# Designing a minibinder for a DUF402 protein

The target is a DUF402 domain-containing protein from a Chloroflexota bacterium.

Target sequence: MDRLLDYDFHPPDDLRVFMYGQQSVLRSDGTALVVEADYGGTVLRHYAFADRWFKINVTTDRAGNFVEEQADPNPIPFCFNCDIATPMVADRNAVFAVDLWVDVLVRADGLTYYVGDEDEFADAMANGWLSEREADAARAGLTELIDIIERKQLIAFLSEVQPFRSTHAPPANAMKRVPASRFPLVHPYSRPSW

Starting binder sequence: DDEDEEEDEAEAERLADEALEEVMAEIEAYDGDDDPELRFDFRSGDVSLTLVVDLKALREAGFTDEEIEEALAFLLRVGFKRRRWDERNR

Folding the sequences together gives this model.
Amino acid sequence: MDRLLDYDFHPPDDLRVFMYGQQSVLRSDGTALVVEADYGGTVLRHYAFADRWFKINVTTDRAGNFVEEQADPNPIPFCFNCDIATPMVADRNAVFAVDLWVDVLVRADGLTYYVGDEDEFADAMANGWLSEREADAARAGLTELIDIIERKQLIAFLSEVQPFRSTHAPPANAMKRVPASRFPLVHPYSRPSW
Amino acid sequence: DDEDEEEDEAEAERLADEALEEVMAEIEAYDGDDDPELRFDFRSGDVSLTLVVDLKALREAGFTDEEIEEALAFLLRVGFKRRRWDERNR
Repeated sequence: MDRLLDYDFHPPDDLRVFMYGQQSVLRSDGTALVVEADYGGTVLRHYAFADRWFKINVTTDRAGNFVEEQADPNPIPFCFNCDIATPMVADRNAVFAVDLWVDVLVRADGLTYYVGDEDEFADAMANGWLSEREADAARAGLTELIDIIERKQLIAFLSEVQPFRSTHAPPANAMKRVPASRFPLVHPYSRPSW
Repeated sequence: DDEDEEEDEAEAERLADEALEEVMAEIEAYDGDDDPELRFDFRSGDVSLTLVVDLKALREAGFTDEEIEEALAFLLRVGFKRRRWDERNR
């Protein structure tokens, strides 16, 4: 059984690897990746895009109804957890993206949102963990995402990419976590997107 | 153009497959209790590529041998594609 491996790099050194069986994959066509996994009756749907500087996690029940969650220490309940990130790079059964610190938490109505961790983004710039070009693209991605939300189009956008309906998503696999500095290294490149 | 890109990608994948076979053979033959970084140097014409693998780190993170192979295959494919593209477009 071929698995899809999703490499989620959190600079400077935190590489997270998610593993999905074929039954988790709802769409994988080079433009968008949509996967689902079941966490005991709560389903997490992950959207990644080849041409957008954000990725989106959506929480539903098994019938496809939006469900709000709240994770410590975050006091804000949300249904859509949107991360500003590099566009995914896909090759066969693997995808890779870099998390760029800023997130947008959106309530189940798809309208009420809160932008987080902009101070961490500023610190990352000061530390040299991303280029000015990447920072400009990240800001443009945030602007695009907020525009979608403010135009009341978030749910329609995600539904157009992949409809929400009853799901038989398999149970989630445990995420694996490795220091990026100890992950296999290909010189002169440290990873595909750099 | 598109045809040249398809040929470059096919060659990069062939090189990556050959490299992966060599890497996995070395990893399977390795029986040390040490935790060395394994180093593999590949050359094809003017293109060179070095893979460095810390097997202990991957195993401590819970990667199975199959998952290690999958990760290395990905890195080698993208690495060779990037090197050939850079040579063509430098």

All structures and binding outcomes here are computed predictions, not laboratory measurements.

## 1. Positions 52, 67 and 74

The binder receives arginine in place of Val52, tyrosine in place of Glu67 and valine in place of Phe74. Predicted binding is greatly reduced relative to the starting design, which remains the incumbent (the best so far). No reliable complex emerges. Originally, Val52 makes a backbone hydrogen bond to target Leu185, Glu67 forms salt bridges with target Arg3 and Lys176, and Phe74 lies against target Tyr7 and Phe96. Losing the charge or the ring could matter.

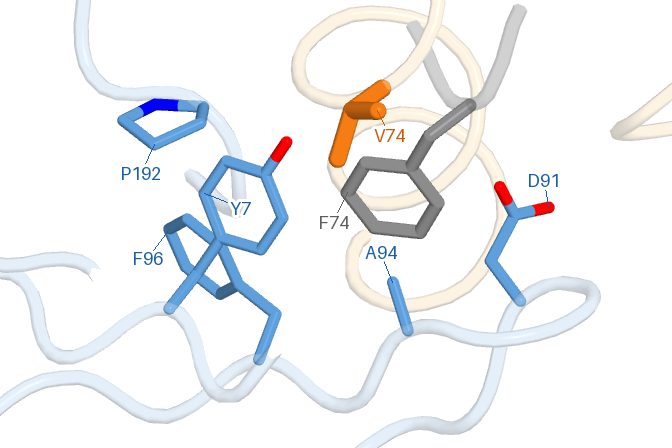
Valine (orange) in place of binder Phe74 (gray), with target Tyr7, Asp91, Ala94, Phe96 and Pro192 in blue. Only one of the repeated predictions is pictured each time, with dashes for its possible hydrogen bonds; the text follows the consensus of the predictions, so the two can differ.

## 2. Position 81

Arginine in place of binder Lys81 is predicted to be neutral, so the incumbent stays. Either side chain forms a salt bridge with target Asp91, suggesting that both supply the positive charge adequately.

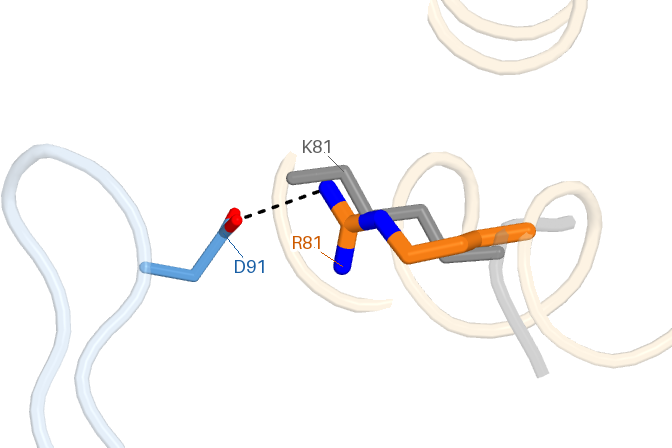
Arginine in place of binder Lys81, beside target Asp91.

## 3. Positions 62 and 77

With glutamine in place of Gly62 and glutamate in place of Arg77, this mutant is expected to be a much weaker binder. Its placement is uncertain. In the incumbent, the Gly62 backbone hydrogen-bonds to target Lys176, and Arg77 pairs with target Asp91. Glutamate could repel that aspartate, while glutamine may strain a loop suited to glycine.

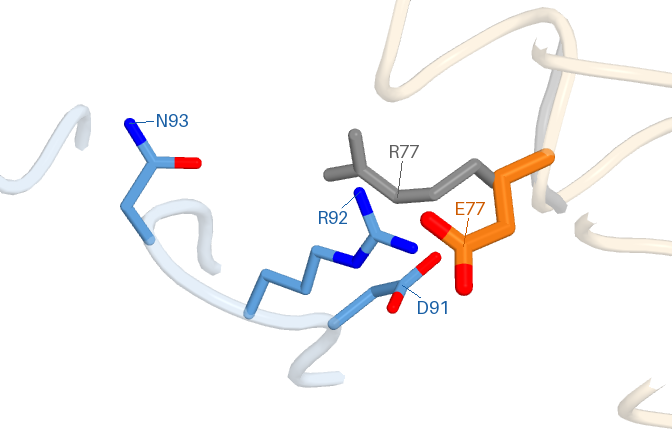
Glutamate in place of binder Arg77, overlaid on the earlier pose near target Asp91, Arg92 and Asn93.

## 4. Positions 35 and 67

The binder takes glutamate in place of Asp35 and aspartate in place of Glu67. Predicted binding is improved, and this mutant becomes the incumbent. Loop position 35 has no lasting target contact either way. In helix 3, Asp67 keeps the salt bridges to target Arg3 and Lys176, while binder Ala71 newly meets target Tyr7. The shorter acid may let the helix settle closer, though neither mutation is tested alone.

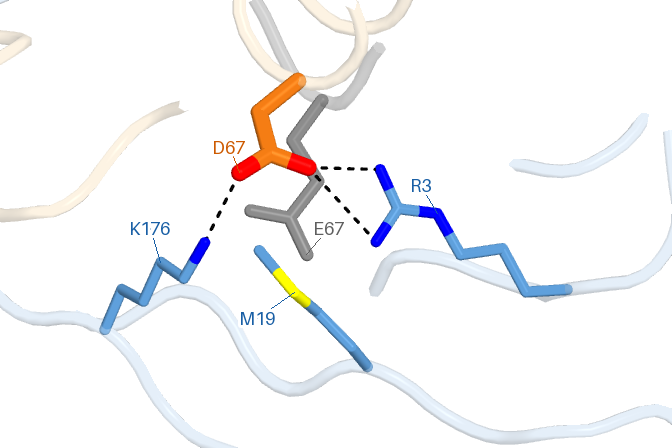
Aspartate in place of binder Glu67, with target Arg3, Met19 and Lys176.

## 5. Positions 49, 63 and 75

This mutant has asparagine in place of both Leu49 and Leu75, and glutamine in place of Phe63. The modelled interaction gets weaker. The binder docks differently: position 49 leaves target Val186, position 63 leaves target Val17, Val178 and Phe183, and position 75 trades packing against target Phe183 and Pro184 for glancing contacts. Polar amides probably suit these hydrophobic surfaces poorly.

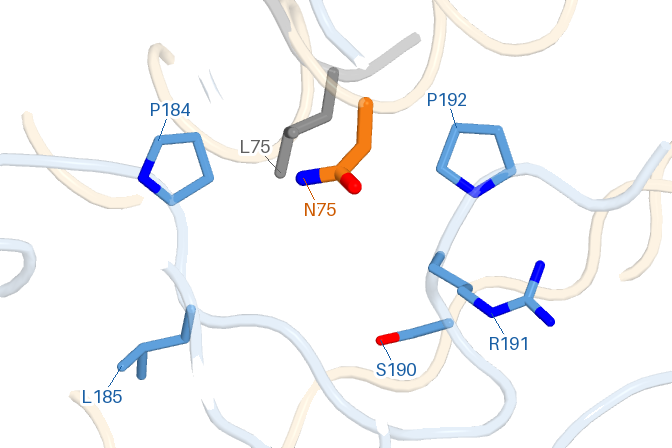
Asparagine in place of binder Leu75 near target Pro184, Leu185 and Pro192, with the old binder overlaid on the new pose.

## 6. Positions 37, 70 and 75

Isoleucine in place of binder Glu37, valine in place of Glu70 and proline in place of Leu75 are together predicted to impair binding severely. No dependable pose results. Glu37 only grazes target Arg182 in the incumbent, but Glu70 forms a salt bridge with target Arg3 that valine cannot make. Proline may also distort helix 3.

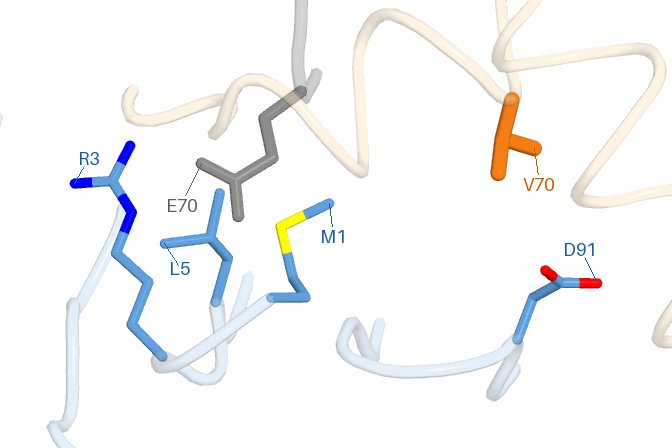
Valine in place of binder Glu70, overlaid on the earlier pose near target Met1, Arg3 and Leu5.

## 7. Positions 49, 74 and 81

Here the binder carries isoleucine in place of Leu49, leucine in place of Phe74 and arginine in place of Lys81. Predicted binding is sharply reduced, with no trustworthy bound structure. Since Arg81 alone is neutral in mutant 2, suspicion falls on the other mutations. Leucine may fail to fill the ring's space beside target Tyr7 and Phe96, or isoleucine may fit poorly against target Val186.

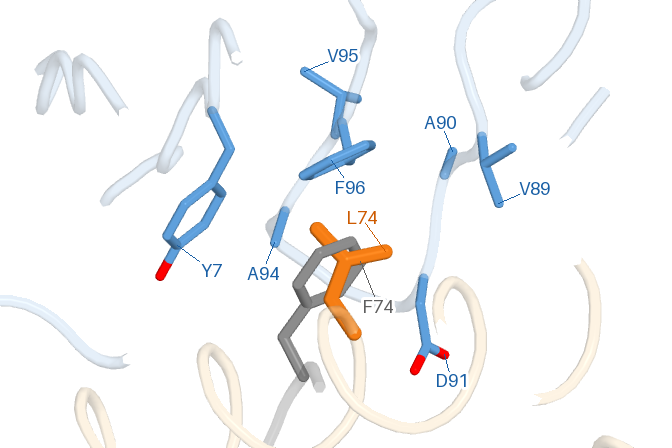
Leucine in place of binder Phe74, with target residues including Tyr7, Ala94 and Phe96.

## 8. Position 59

Glutamate in place of binder Arg59 is predicted to be highly deleterious. The mutant has no convincing placement, and the contacts do not explain why: Arg59, in helix 2, has no stable partner on the target. The charge reversal might disturb the binder's own structure.

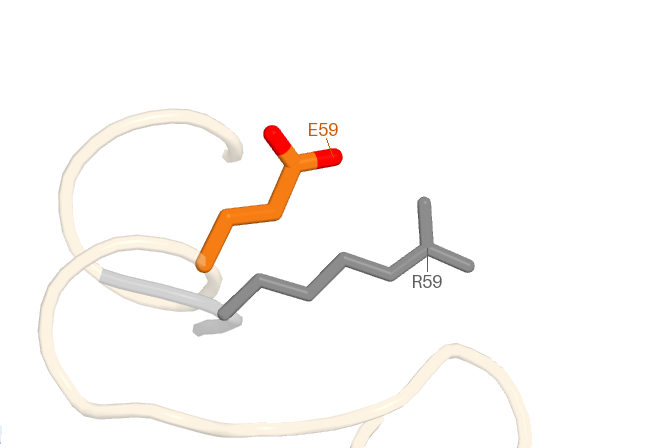
Glutamate in place of binder Arg59, with no target residue near enough to draw.

## 9. Position 75

Phenylalanine in place of binder Leu75 is predicted to improve binding, giving a new incumbent. Leucine rests against target Phe183 and Pro184; phenylalanine keeps the Phe183 contact and reaches target Tyr7, Phe96 and Leu185. The larger ring appears to fill this aromatic pocket more completely.

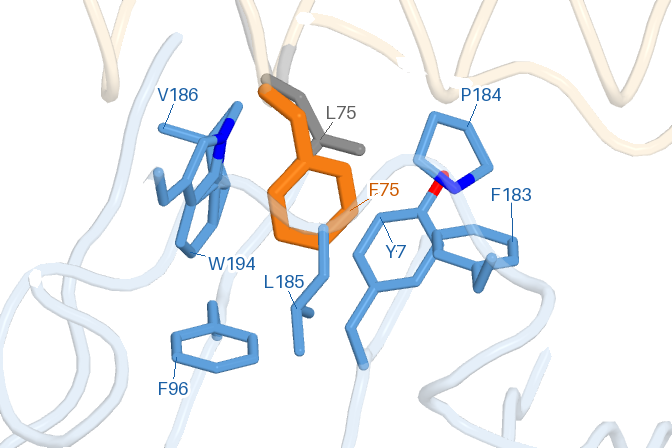
Phenylalanine in place of binder Leu75, among target Tyr7, Phe96, Phe183 and Leu185.

## 10. Positions 57, 63 and 70

The binder mutations are methionine in place of Ala57, glutamine in place of Phe63 and lysine in place of Glu70. The modelled interaction gets far weaker. The binder shifts, position 57 leaves target Arg182, and Gln63 merely skims the surface. Lys70 loses the glutamate's contacts with target Arg3, Leu5 and Asn93. Lost packing and repulsion from Arg3 could both contribute.

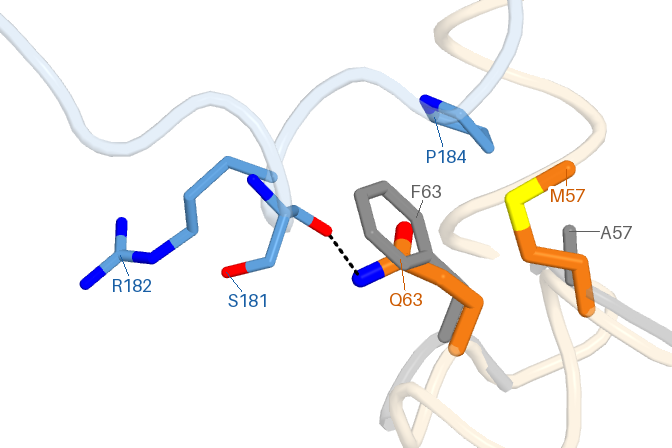
Glutamine in place of binder Phe63 and methionine in place of Ala57 near target Ser181, Arg182 and Pro184, with the old binder overlaid on the new pose.

## 11. Position 10

With glutamate in place of binder Ala10, predicted binding is essentially unchanged, and the incumbent stands. Neither residue at this helix 1 position engages the target steadily, which may explain the tolerance.

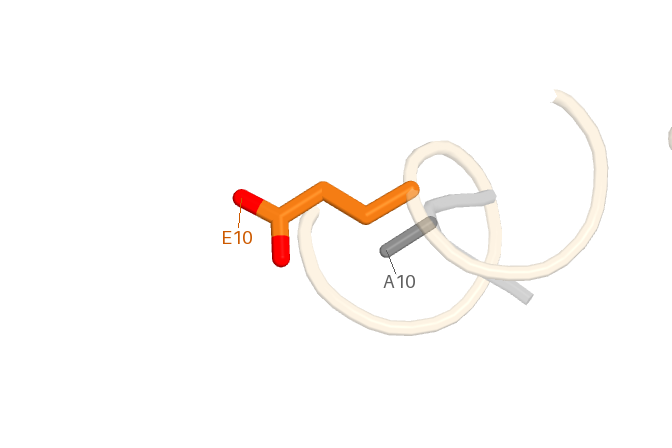
Glutamate in place of binder Ala10, with no target residue near enough to draw.

## 12. Positions 49, 63 and 81

This mutant combines lysine in place of Leu49, glutamine in place of Phe63 and tyrosine in place of Lys81. It is expected to be a far weaker binder. In a shifted pose, Lys49 meets target Trp194 and Tyr81 meets target Val89. These contacts apparently cannot compensate for losses that include Phe63's hydrophobic packing and Lys81's salt bridge to target Asp91.

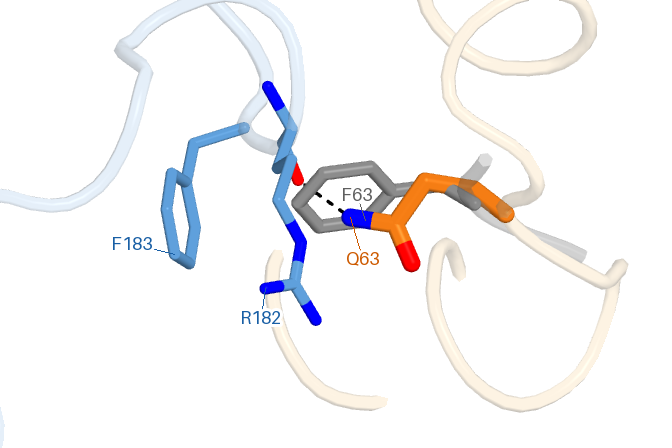
Glutamine in place of binder Phe63 near target Arg182 and Phe183, with the old binder overlaid on the new pose.

## 13. Positions 17, 32 and 84

The binder receives glutamate in place of Asp17, aspartate in place of Gly32 and leucine in place of Arg84. The combination is predicted to be beneficial and becomes the incumbent. None of these positions contacts the target steadily, before or after, so the cause is unclear. Elsewhere, binder Val53 gains packing against target Pro184, and binder Arg82 gains a hydrogen bond to target Ser193.

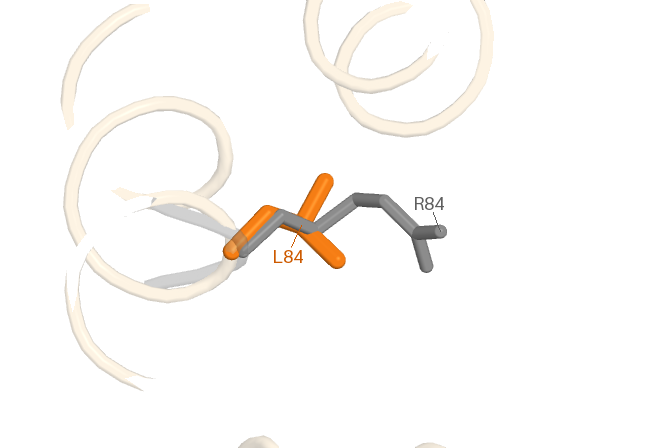
Leucine in place of binder Arg84, with no target residue near enough to draw.

## 14. Positions 63, 77 and 82

Tyrosine in place of binder Phe63 accompanies lysine in place of both Arg77 and Arg82. Predicted binding is greatly reduced. The binder moves: Tyr63 has no lasting contact, Lys77 lacks the salt bridge to target Asp91, and position 82 swaps hydrogen bonds to target Ser193 for a salt bridge with target Glu134. Tyrosine's hydroxyl may not fit the hydrophobic patch, and lysine cannot reproduce arginine's hydrogen-bonding geometry.

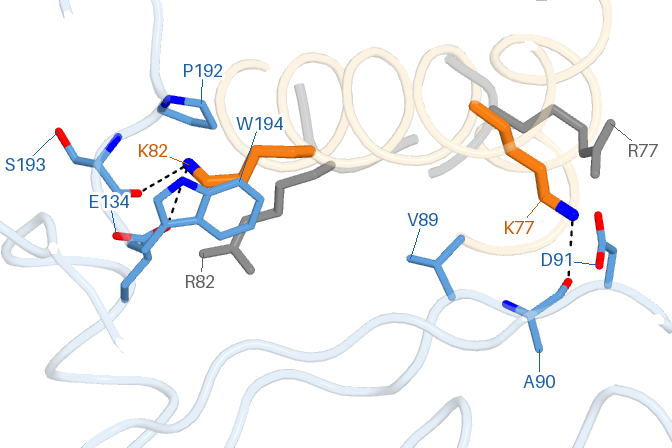
Lysine in place of binder Arg77 and Arg82 near target Ala90, Asp91, Glu134 and Ser193, with the old binder overlaid on the new pose.

## 15. Position 57

Leucine in place of binder Ala57 leaves predicted binding about the same and is not kept. It retains contact with target Arg182 and reaches target Val178, but binder Ala61 loses its own Val178 contact. Gains and losses may cancel.

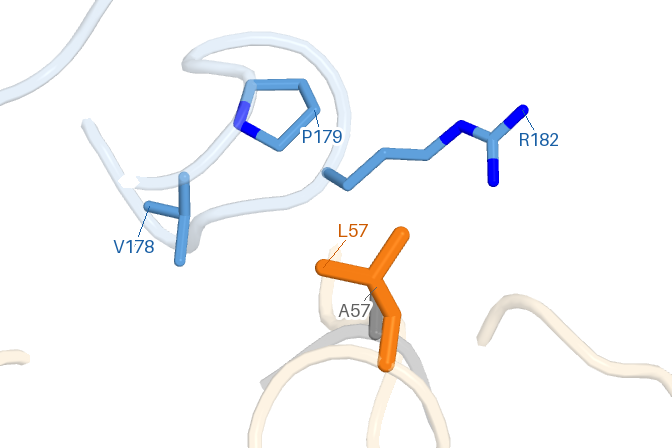
Leucine in place of binder Ala57, beside target Val178, Pro179 and Arg182.

## The final design and what the predictions favor

Mutant 13, which inherits the mutations of mutants 4 and 9, is the best overall and is expected to be a much stronger binder than the starting design.

Final binder sequence: DDEDEEEDEAEAERLAEEALEEVMAEIEAYDDDDEPELRFDFRSGDVSLTLVVDLKALREAGFTDEDIEEALAFFLRVGFKRRLWDERNR

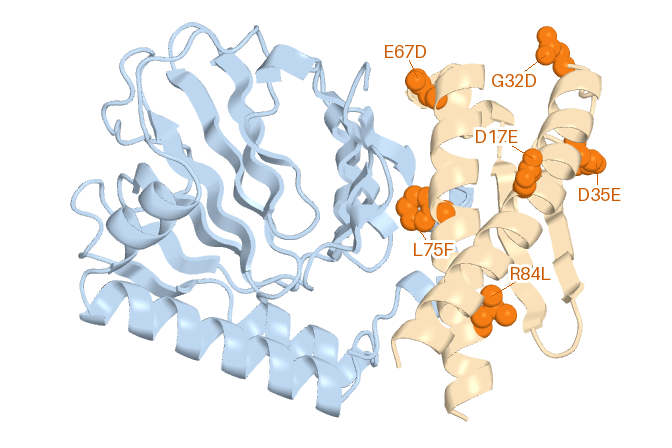
The final complex, with the target pale blue, the binder pale orange and side chains that differ from the start as orange spheres.

The predictions favor an aromatic center, with binder Phe74 and Phe75 against target Tyr7 and Phe96, and binder Phe63 against target Val17, Val178 and Phe183. Only the benefit of Phe75 is isolated; replacements at 63 and 74 always fare worse, but always accompany other mutations.

Around this center, they favor complementary charges: binder Asp67 and Glu70 facing target Arg3, with Asp67 also reaching target Lys176, and binder Arg77 facing target Asp91. Binder Asp54 and Glu13 pair with target Arg182 and Arg92, respectively, though neither is varied.

They argue against polar residues at the hydrophobic positions, proline in helix 3 and reversed charges at the salt bridges, all on evidence from combined mutations. They also disfavor glutamate in place of binder Arg59, a reminder that a position can matter without steadily touching the target.